Target, an HNH homing endonuclease from Ackermannviridae: MIGHNKFILLWVVVMEEIWKELYLDKIGIHVFVSNYGKIKKPELTIRRKNQFGEYEQKLPERYLVGVDNGTGYLQIKVEYKGKYFRKYLHWFVWVAFNGLVPEGFEIDHVDENKYNCVLWNLQLLSKEANMKKMLKSNPHVLDNLKKQKVL

Starting design, a minibinder of 94 residues: SKSSERRELRKQLRQTEEMVRLYEHQIESQADVIDALSRRYRRRRRSDDDDDSDSGSSSAEEKRARAIYNLQQKKAFLRLLRRLVEIMKEELAQ

Computed backbone of the complex, before any changes:
Amino acid sequence: MIGHNKFILLWVVVMEEIWKELYLDKIGIHVFVSNYGKIKKPELTIRRKNQFGEYEQKLPERYLVGVDNGTGYLQIKVEYKGKYFRKYLHWFVWVAFNGLVPEGFEIDHVDENKYNCVLWNLQLLSKEANMKKMLKSNPHVLDNLKKQKVL
Amino acid sequence: SKSSERRELRKQLRQTEEMVRLYEHQIESQADVIDALSRRYRRRRRSDDDDDSDSGSSSAEEKRARAIYNLQQKKAFLRLLRRLVEIMKEELAQ
């Protein structure tokens, strides 16, 4: 009984969903991102003016849904200065927990499932290492390039 | 029931084992990332244009330090995951 309860407690702690604030004002990003690949806008209080004076309006917390628009990756719709653009969900997850991606590196899905944006499935690879991984997974690409050189 | 509880424990074990495998792979490749960042940082310092390189080196140095910190945190978490796997296997063996 006691050992079983300690196991359940340890598993709950280890598997806990953790949320990180990602605030990049210069590009209009203010979200919370989880280690399980969820993303939400926080509750906001804004000041508005009407004919009776200033008042406060609460905008509720809301979850954002990743959508594949034909790229093979999940994207989050973001608004900045009245315009919409899209960013990859894996970018939000990586940056919220690890900081910005260094030049010359890319975010990679370890299990090669591009829909699996849990934090522990994401890693950095150099562009060189990513090419090596691609060639290992697709050996015929190198053979085709060799044929082209002969021809 | 005991049968239902054991099925759930096996599911949790498989999930935790998958997580262990993913972290082990990441830790292996993260050392290469740190090495690559170190080489790029060293090349820029050998440039004749030190003023711009110093500014860029400061940013690259911060990203390298963050990568090292993140690697250390992943290693610590992996030890916890491995302990959890061990406990689950012991429970299933009873």
């Amino acid at each position: 009984m006691i050992g079983h309860n300690k196991f359940i407690l340890l598993w709950v702690v280890v598997m806990e969903e953790i949320w990180k604030e990602l605030y990049l004002d210069k590009i209009g990003i203010h979200v919370f991102v989880s280690n399980y690949g969820k993303i939400k806008k926080p509750e906001l209080t804004i000041r508005r003016k009407n004919q009776f004076g200033e008042y406060e309006q609460k905008l509720p917390e809301r979850y954002l849904v990743g959508v594949d628009n034909g790229t093979g990756y999940l994207q989050i719709k973001v608004e900045y200065k009245g315009k919409y653009f899209r960013k990859y969900l894996h970018w939000f997850v990586w940056v919220a927990f690890n900081g910005l991606v260094p030049e010359g590196f890319e975010i990679d899905h370890v299990d090669e499932n591009k829909y699996n944006c849990v934090l522990w499935n994401l890693q950095l690879l150099s562009k060189e290492a990513n090419m090596k991984k691609m060639l290992k997974s697709n050996p015929h690409v190198l053979d085709n390039l060799k044929k082209q050189k002969v021809l | 029931s005991k049968s239902s509880e054991r099925r759930e424990l096996r599911k949790q074990l498989r999930q935790t084992e998958e997580m262990v495998r993913l972290y082990e792979h990441q830790i292996e490749s993260q050392a290469d990332v740190i090495d690559a960042l170190s080489r790029r940082y060293r090349r820029r310092r050998r440039s004749d244009d030190d003023d711009d390189s110093d500014s860029g080196s400061s940013s690259a140095e911060e990203k390298r330090a963050r990568a090292i910190y993140n690697l250390q945190q992943k290693k610590a978490f992996l030890r916890l995951l491995r302990r959890l796997v061990e406990i689950m296997k012991e429970e299933l063996a009873q």

The binder lays two helices against the target. The first runs from the target's Phe7, Trp11 and Met15, past Trp120 and Val110, to a strand region holding Phe105, Gln123 and Leu124. The second starts near the target's Pro102 and Asn98 and ends against the greasy helical face of Phe7, Leu10, Trp11 and Val14.

All structures here are computed, and every effect on binding is a judgment drawn from a predicted interface, not a measurement. Each design makes one swap in the reference, the best binder so far, which at first is the starting design.

## Arginine at 19

What does M19R do in the binder's first helix? It scores about level with the reference in the prediction and is not kept.

Met19 rests against the target's Met15 and Trp120. Arg19 keeps the Trp120 contact, gives up Met15 and hydrogen-bonds to the backbone of the target's Val14. Arginine has a long hydrocarbon stem beneath its charged tip, so it can plausibly replace some of methionine's packing and make up the rest with a polar bond.

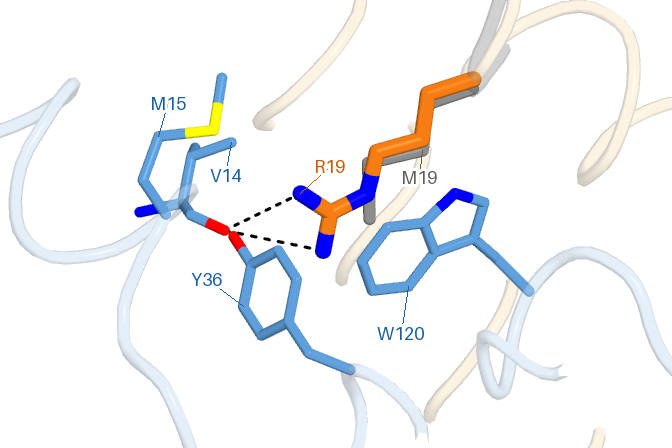
M19R near the target's Val14, Met15, Tyr36 and Trp120, with the old side chain in gray, the new one in orange and target residues in blue. These views use one predicted model apiece and draw its polar contacts as dashes; the text goes by what most predictions agree on, which may be fewer bonds.

## Glycine at 88

How does the binder fare with M88G, near the end of its second helix? Predicted affinity rises, and this design becomes the reference.

Met88 lies against the target's Phe7 and Trp11, whereas Gly88 only grazes Phe7. The first helix picks up contacts with those same rings: the binder's Gln12 now meets Phe7, and its Thr16 hydrogen-bonds to Trp11. Glycine usually costs a helix some stability, but here removing the side chain may let both helices settle better around the target.

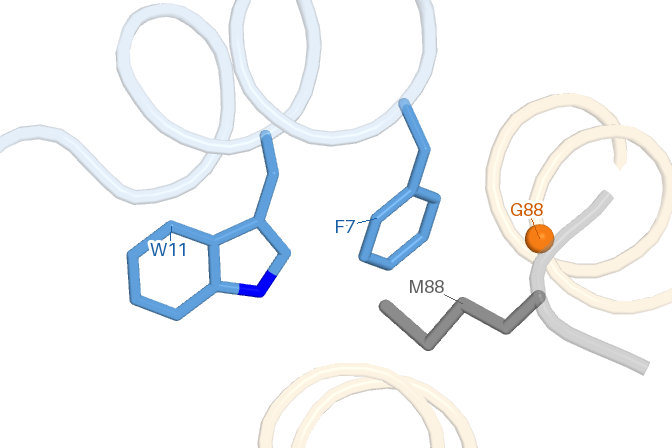
M88G beside the target's Phe7 and Trp11.

## Asparagine at 22

What happens with L22N, midway along the first helix? The design comes out behind in the prediction, so Leu22 stays.

Leu22 nestles among the target's Val110, Trp120 and Asn121. Asn22 holds on to Val110 alone, and the binder's Gln15 also loses touch with the target's Met15. A short polar amide is probably a poor substitute for leucine against a valine and a tryptophan ring.

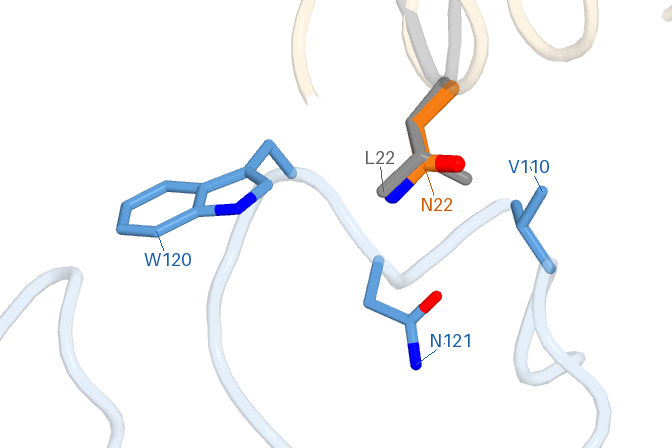
L22N with the target's Val110, Trp120 and Asn121.

## Glutamate at 22

And what of L22E at the same spot? It scores far below the reference in the prediction and is set aside.

The complex can no longer be modelled with confidence, so there are no new contacts to read. Glutamate would put a charge where leucine covers the target's Val110 and Trp120, and shielding a charge from water is costly. Together, the two swaps suggest that this position needs a hydrophobic side chain.

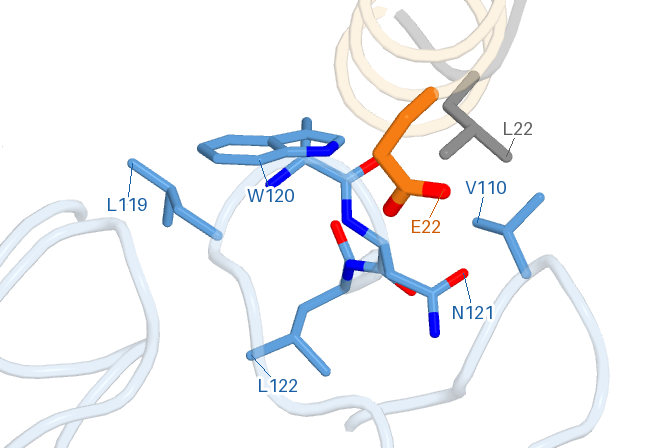
L22E laid onto the earlier design's pose, among the target's Val110, Leu119, Trp120, Asn121 and Leu122.

## Glutamine at 84

How does L84Q play out in the second helix? Predicted affinity falls sharply, and the reference stands.

Leu84 sits against the target's Phe7, Leu10, Trp11 and Val14. With Gln84, the prediction finds no reliable placement for the binder. One likely reason is that glutamine's long side chain carries an amide into this greasy patch, where it would have few hydrogen-bond partners.

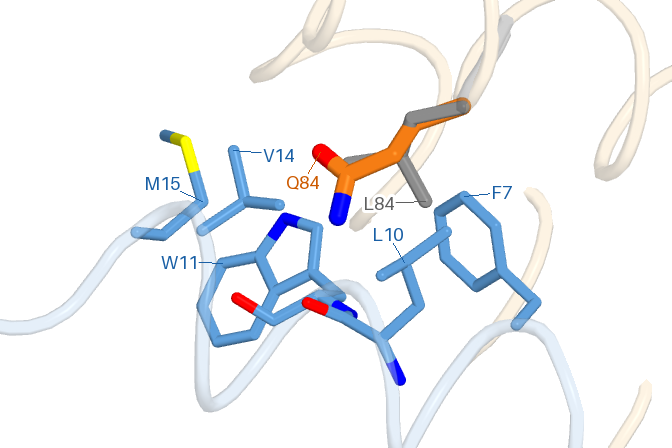
L84Q laid onto the earlier design's pose, with the target's Phe7, Leu10, Trp11, Val14 and Met15.

## Arginine at 26

What follows from Q26R in the first helix? This design scores below the reference in the prediction and is dropped.

Gln26 hydrogen-bonds to the backbone of the target's Trp120 and Leu122, while packing against both and against Gln123. Arg26 leans on Leu119 and Trp120 but makes neither bond. Elsewhere, the binder's Leu37 leaves the target's Phe105, and its Glu18 comes close to the like-charged Asp111 of the target. Glutamine's amide can both donate and accept hydrogen bonds, which may suit this stretch of backbone better than a longer side chain that only donates.

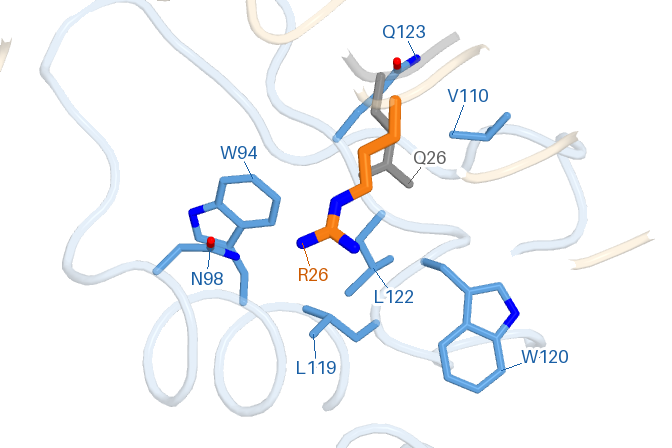
Q26R with the target's Trp94, Asn98, Val110, Leu119, Trp120, Leu122 and Gln123.

## Phenylalanine at 84

What difference does L84F make? The prediction shows essentially none, and the reference is unchanged.

Like leucine, Phe84 touches the target's Phe7, Leu10, Trp11 and Val14. The start of the binder picks up contacts with the target's His4 and Ile8, while the binder's Gln12 and Gln15 lose theirs with Phe7 and Met15, respectively. The patch seems to accept a larger nonpolar group without rewarding the extra bulk.

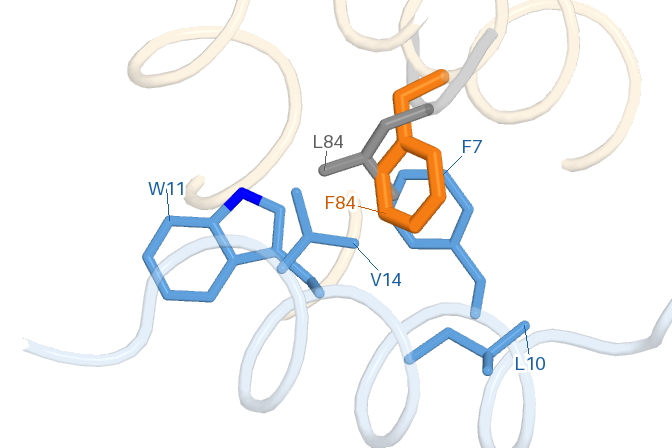
L84F against the target's Phe7, Leu10, Trp11 and Val14.

## Alanine at 48

Does D48A, in the loop between the helices, matter? Predicted affinity holds about steady, and the swap is not adopted.

Neither Asp48 nor Ala48 makes lasting contact with the target, so removing this charge presumably changes little at the interface. A distant new contact, between the binder's Glu91 and the target's Gly3, brings no evident benefit.

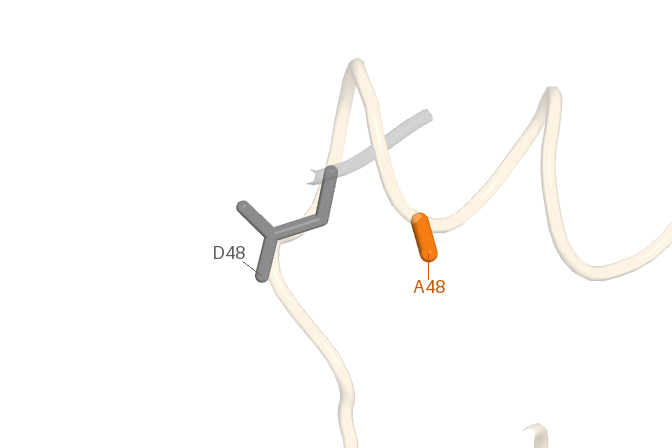
D48A, with no target residue close enough to be drawn.

## Threonine at 84

Where does L84T leave the binder? It comes out far ahead in the prediction and becomes the reference, alongside Gly88.

Thr84 keeps leucine's contacts with the target's Phe7, Leu10 and Trp11. It no longer reaches Val14, which the binder's Leu81 now covers, and the binder's Gln26 loses its packing on the target's Gln123. Threonine is compact and offers a methyl group for packing, so it may let the helix seat more comfortably without pushing a long polar arm into the patch, as glutamine would. These modest contact changes do not fully explain so large a gain.

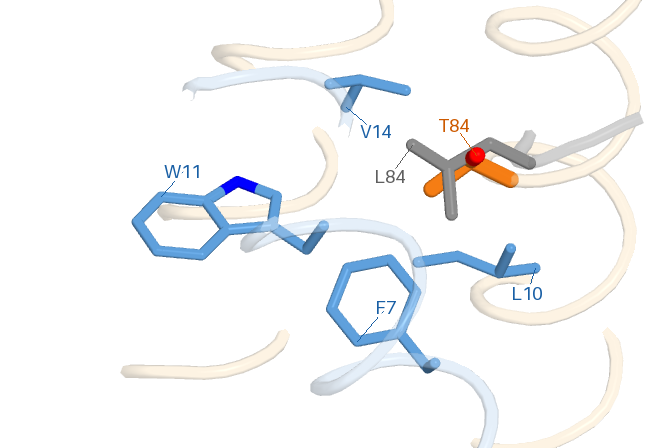
L84T against the target's Phe7, Leu10, Trp11 and Val14.

## Lysine at 26

What does Q26K bring? Predicted affinity falls a long way, so Gln26 remains.

In the reference, Gln26 packs against the target's Val110 and Trp120 and bonds to the backbone of Trp120 and Leu122. Lys26 bonds to the backbone of Leu119 and Leu122 and still touches Trp120, but loses Val110 and the Trp120 bond. New hydrogen bonds from the binder's Ser29 to the target's Leu124 backbone, and from its Lys74 to the target's Asn98, do not compensate. The contacts alone hardly account for the size of the fall, but the arginine and lysine results both suggest that this site prefers a neutral amide to a long, positive side chain.

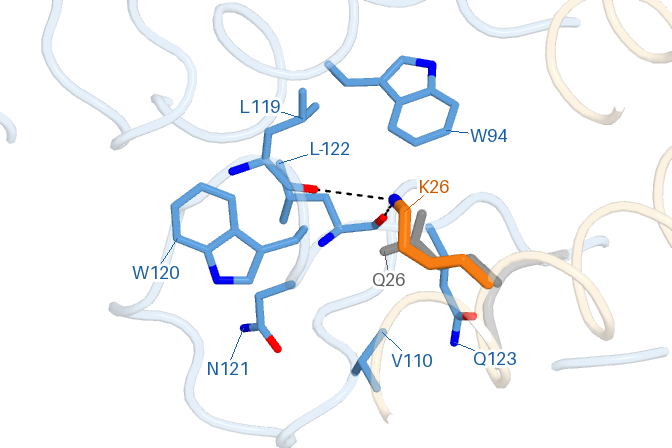
Q26K with the target's Trp94, Val110, Leu119, Trp120, Asn121, Leu122 and Gln123.

## Glycine at 49

How does D49G, in the connecting loop, turn out? It ends roughly even with the reference in the prediction and is not carried forward.

Position 49 has no stable contact with the target as either aspartate or glycine. As with its neighbour at 48, the side chain probably lies too far from the interface to matter.

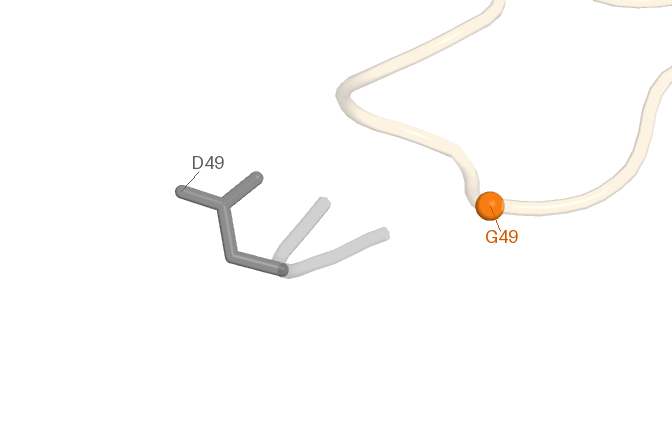
D49G, with the old binder laid onto the new pose and no target residue close enough to be drawn.

## Phenylalanine at 74

What comes of K74F in the second helix? It scores above the reference in the prediction and takes its place, with Phe74 joining Thr84 and Gly88.

Lys74 only brushes the target's Trp94, Asn98 and Leu122, whereas Phe74 packs against Trp94 and Asn98. A broad, flat ring probably fits this surface better than a flexible, charged chain.

The surroundings adjust too. The binder's Gln26 and Arg66 gain bonds to the target's backbone at Leu119 and Phe97, respectively, and its Ser29 packs on the target's Gln123. In exchange, the binder's Leu37 and Arg40 leave the target's Phe105, and its Asn70 loses a hydrogen bond to Asn98.

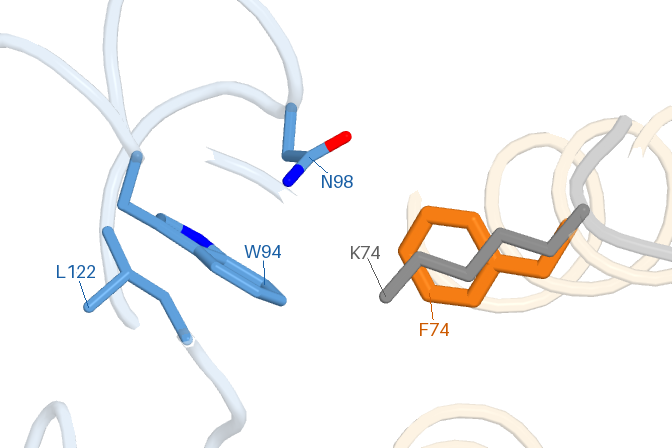
K74F near the target's Trp94, Asn98 and Leu122.

## Serine at 25

What is the effect of H25S in the first helix? Predicted affinity is about unchanged, and His25 stays.

Both side chains touch the target's Val110, and Ser25 adds a hydrogen bond to the target's Gln123. Meanwhile, the binder's Lys63 loses the target's Pro102, and its Arg66 loses the bond to the Phe97 backbone. The gain and the losses may simply cancel.

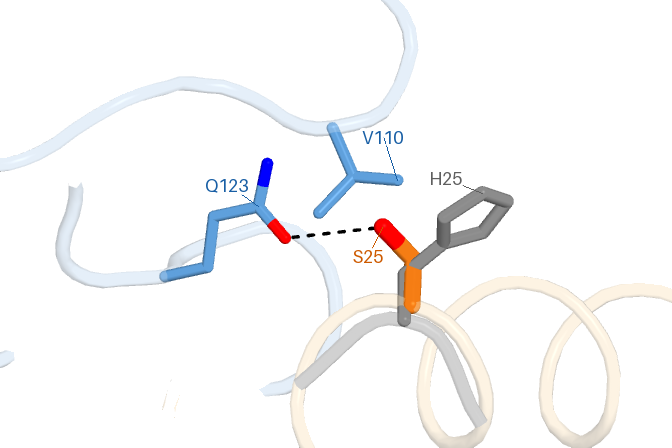
H25S beside the target's Val110 and Gln123.

## Leucine at 74

How does F74L compare? It comes out far behind in the prediction, so Phe74 is retained.

Where Phe74 rests on the target's Trp94 and Asn98, Leu74 makes no lasting contact. The binder's Arg66 loses its bonds to the backbone of the target's Phe97 and Asn98, and its Gln15 loses the target's Met15, although the binder's Asn70 regains a bond to Asn98. Hydrophobicity alone appears insufficient. Given that lysine also makes little contact here, the ring's reach and flat shape are the likelier assets.

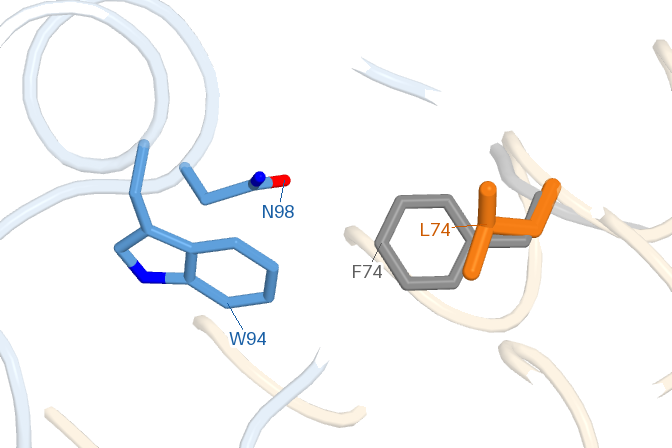
F74L near the target's Trp94 and Asn98.

## Threonine at 88

What does G88T do to the design? Predicted affinity falls steeply, and Gly88 is kept.

Gly88 just skims the target's Phe7, and with threonine in its place the prediction yields no trustworthy complex. A side chain that branches right beside the backbone may crowd a close approach to the target. That would agree with glycine's earlier predicted advantage over methionine, although no modelled contacts confirm it.

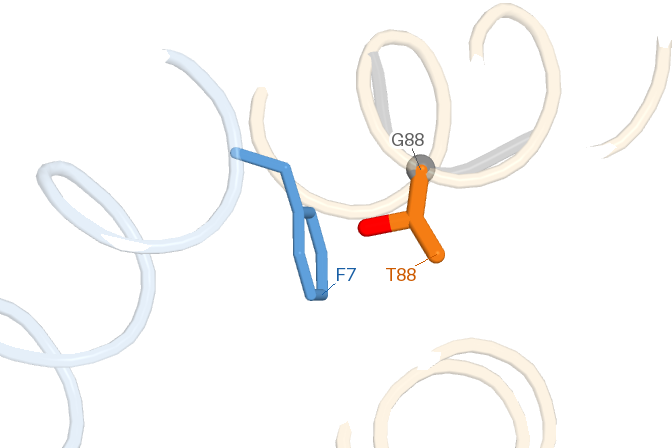
G88T laid onto the earlier design's pose, beside the target's Phe7.

## The resulting binder

The best design overall carries K74F + L84T + M88G: SKSSERRELRKQLRQTEEMVRLYEHQIESQADVIDALSRRYRRRRRSDDDDDSDSGSSSAEEKRARAIYNLQQFKAFLRLLRRTVEIGKEELAQ

It comes out far ahead of the starting design in the prediction, and its interface is modelled with confidence. All three swaps lie in the second helix.

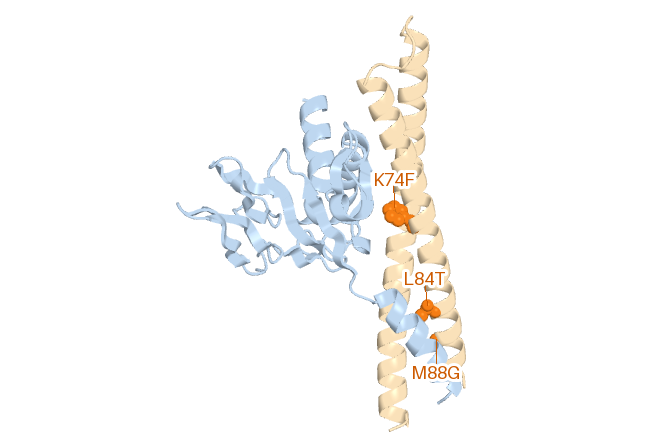
The whole final complex, with the target in pale blue, the binder in pale orange and the side chains that differ from the start as orange spheres.

## What this target wants

On the binder's first helix, the predictions favor hydrophobic leucine at 22, against the target's Val110 and Trp120, and neutral glutamine at 26, bonding to the target's backbone from Leu119 to Leu122. They disfavor asparagine or glutamate at 22, and arginine or lysine at 26.

On the second helix, they favor an aromatic ring at 74, against the target's Trp94 and Asn98, over lysine or leucine. Facing the target's Phe7, Leu10 and Trp11, they prefer compact threonine at 84 to leucine or phenylalanine, and weigh heavily against glutamine. At 88 they favor glycine, leaving room beside the target's Phe7, with threonine especially to be avoided.

Binder positions 19 and 25 touch the target but tolerate the swaps tried, and loop positions 48 and 49 appear to matter little. Overall, the predictions favor side chains sized to their own patch of the target, and an added hydrogen bond or extra bulk does not by itself raise predicted affinity.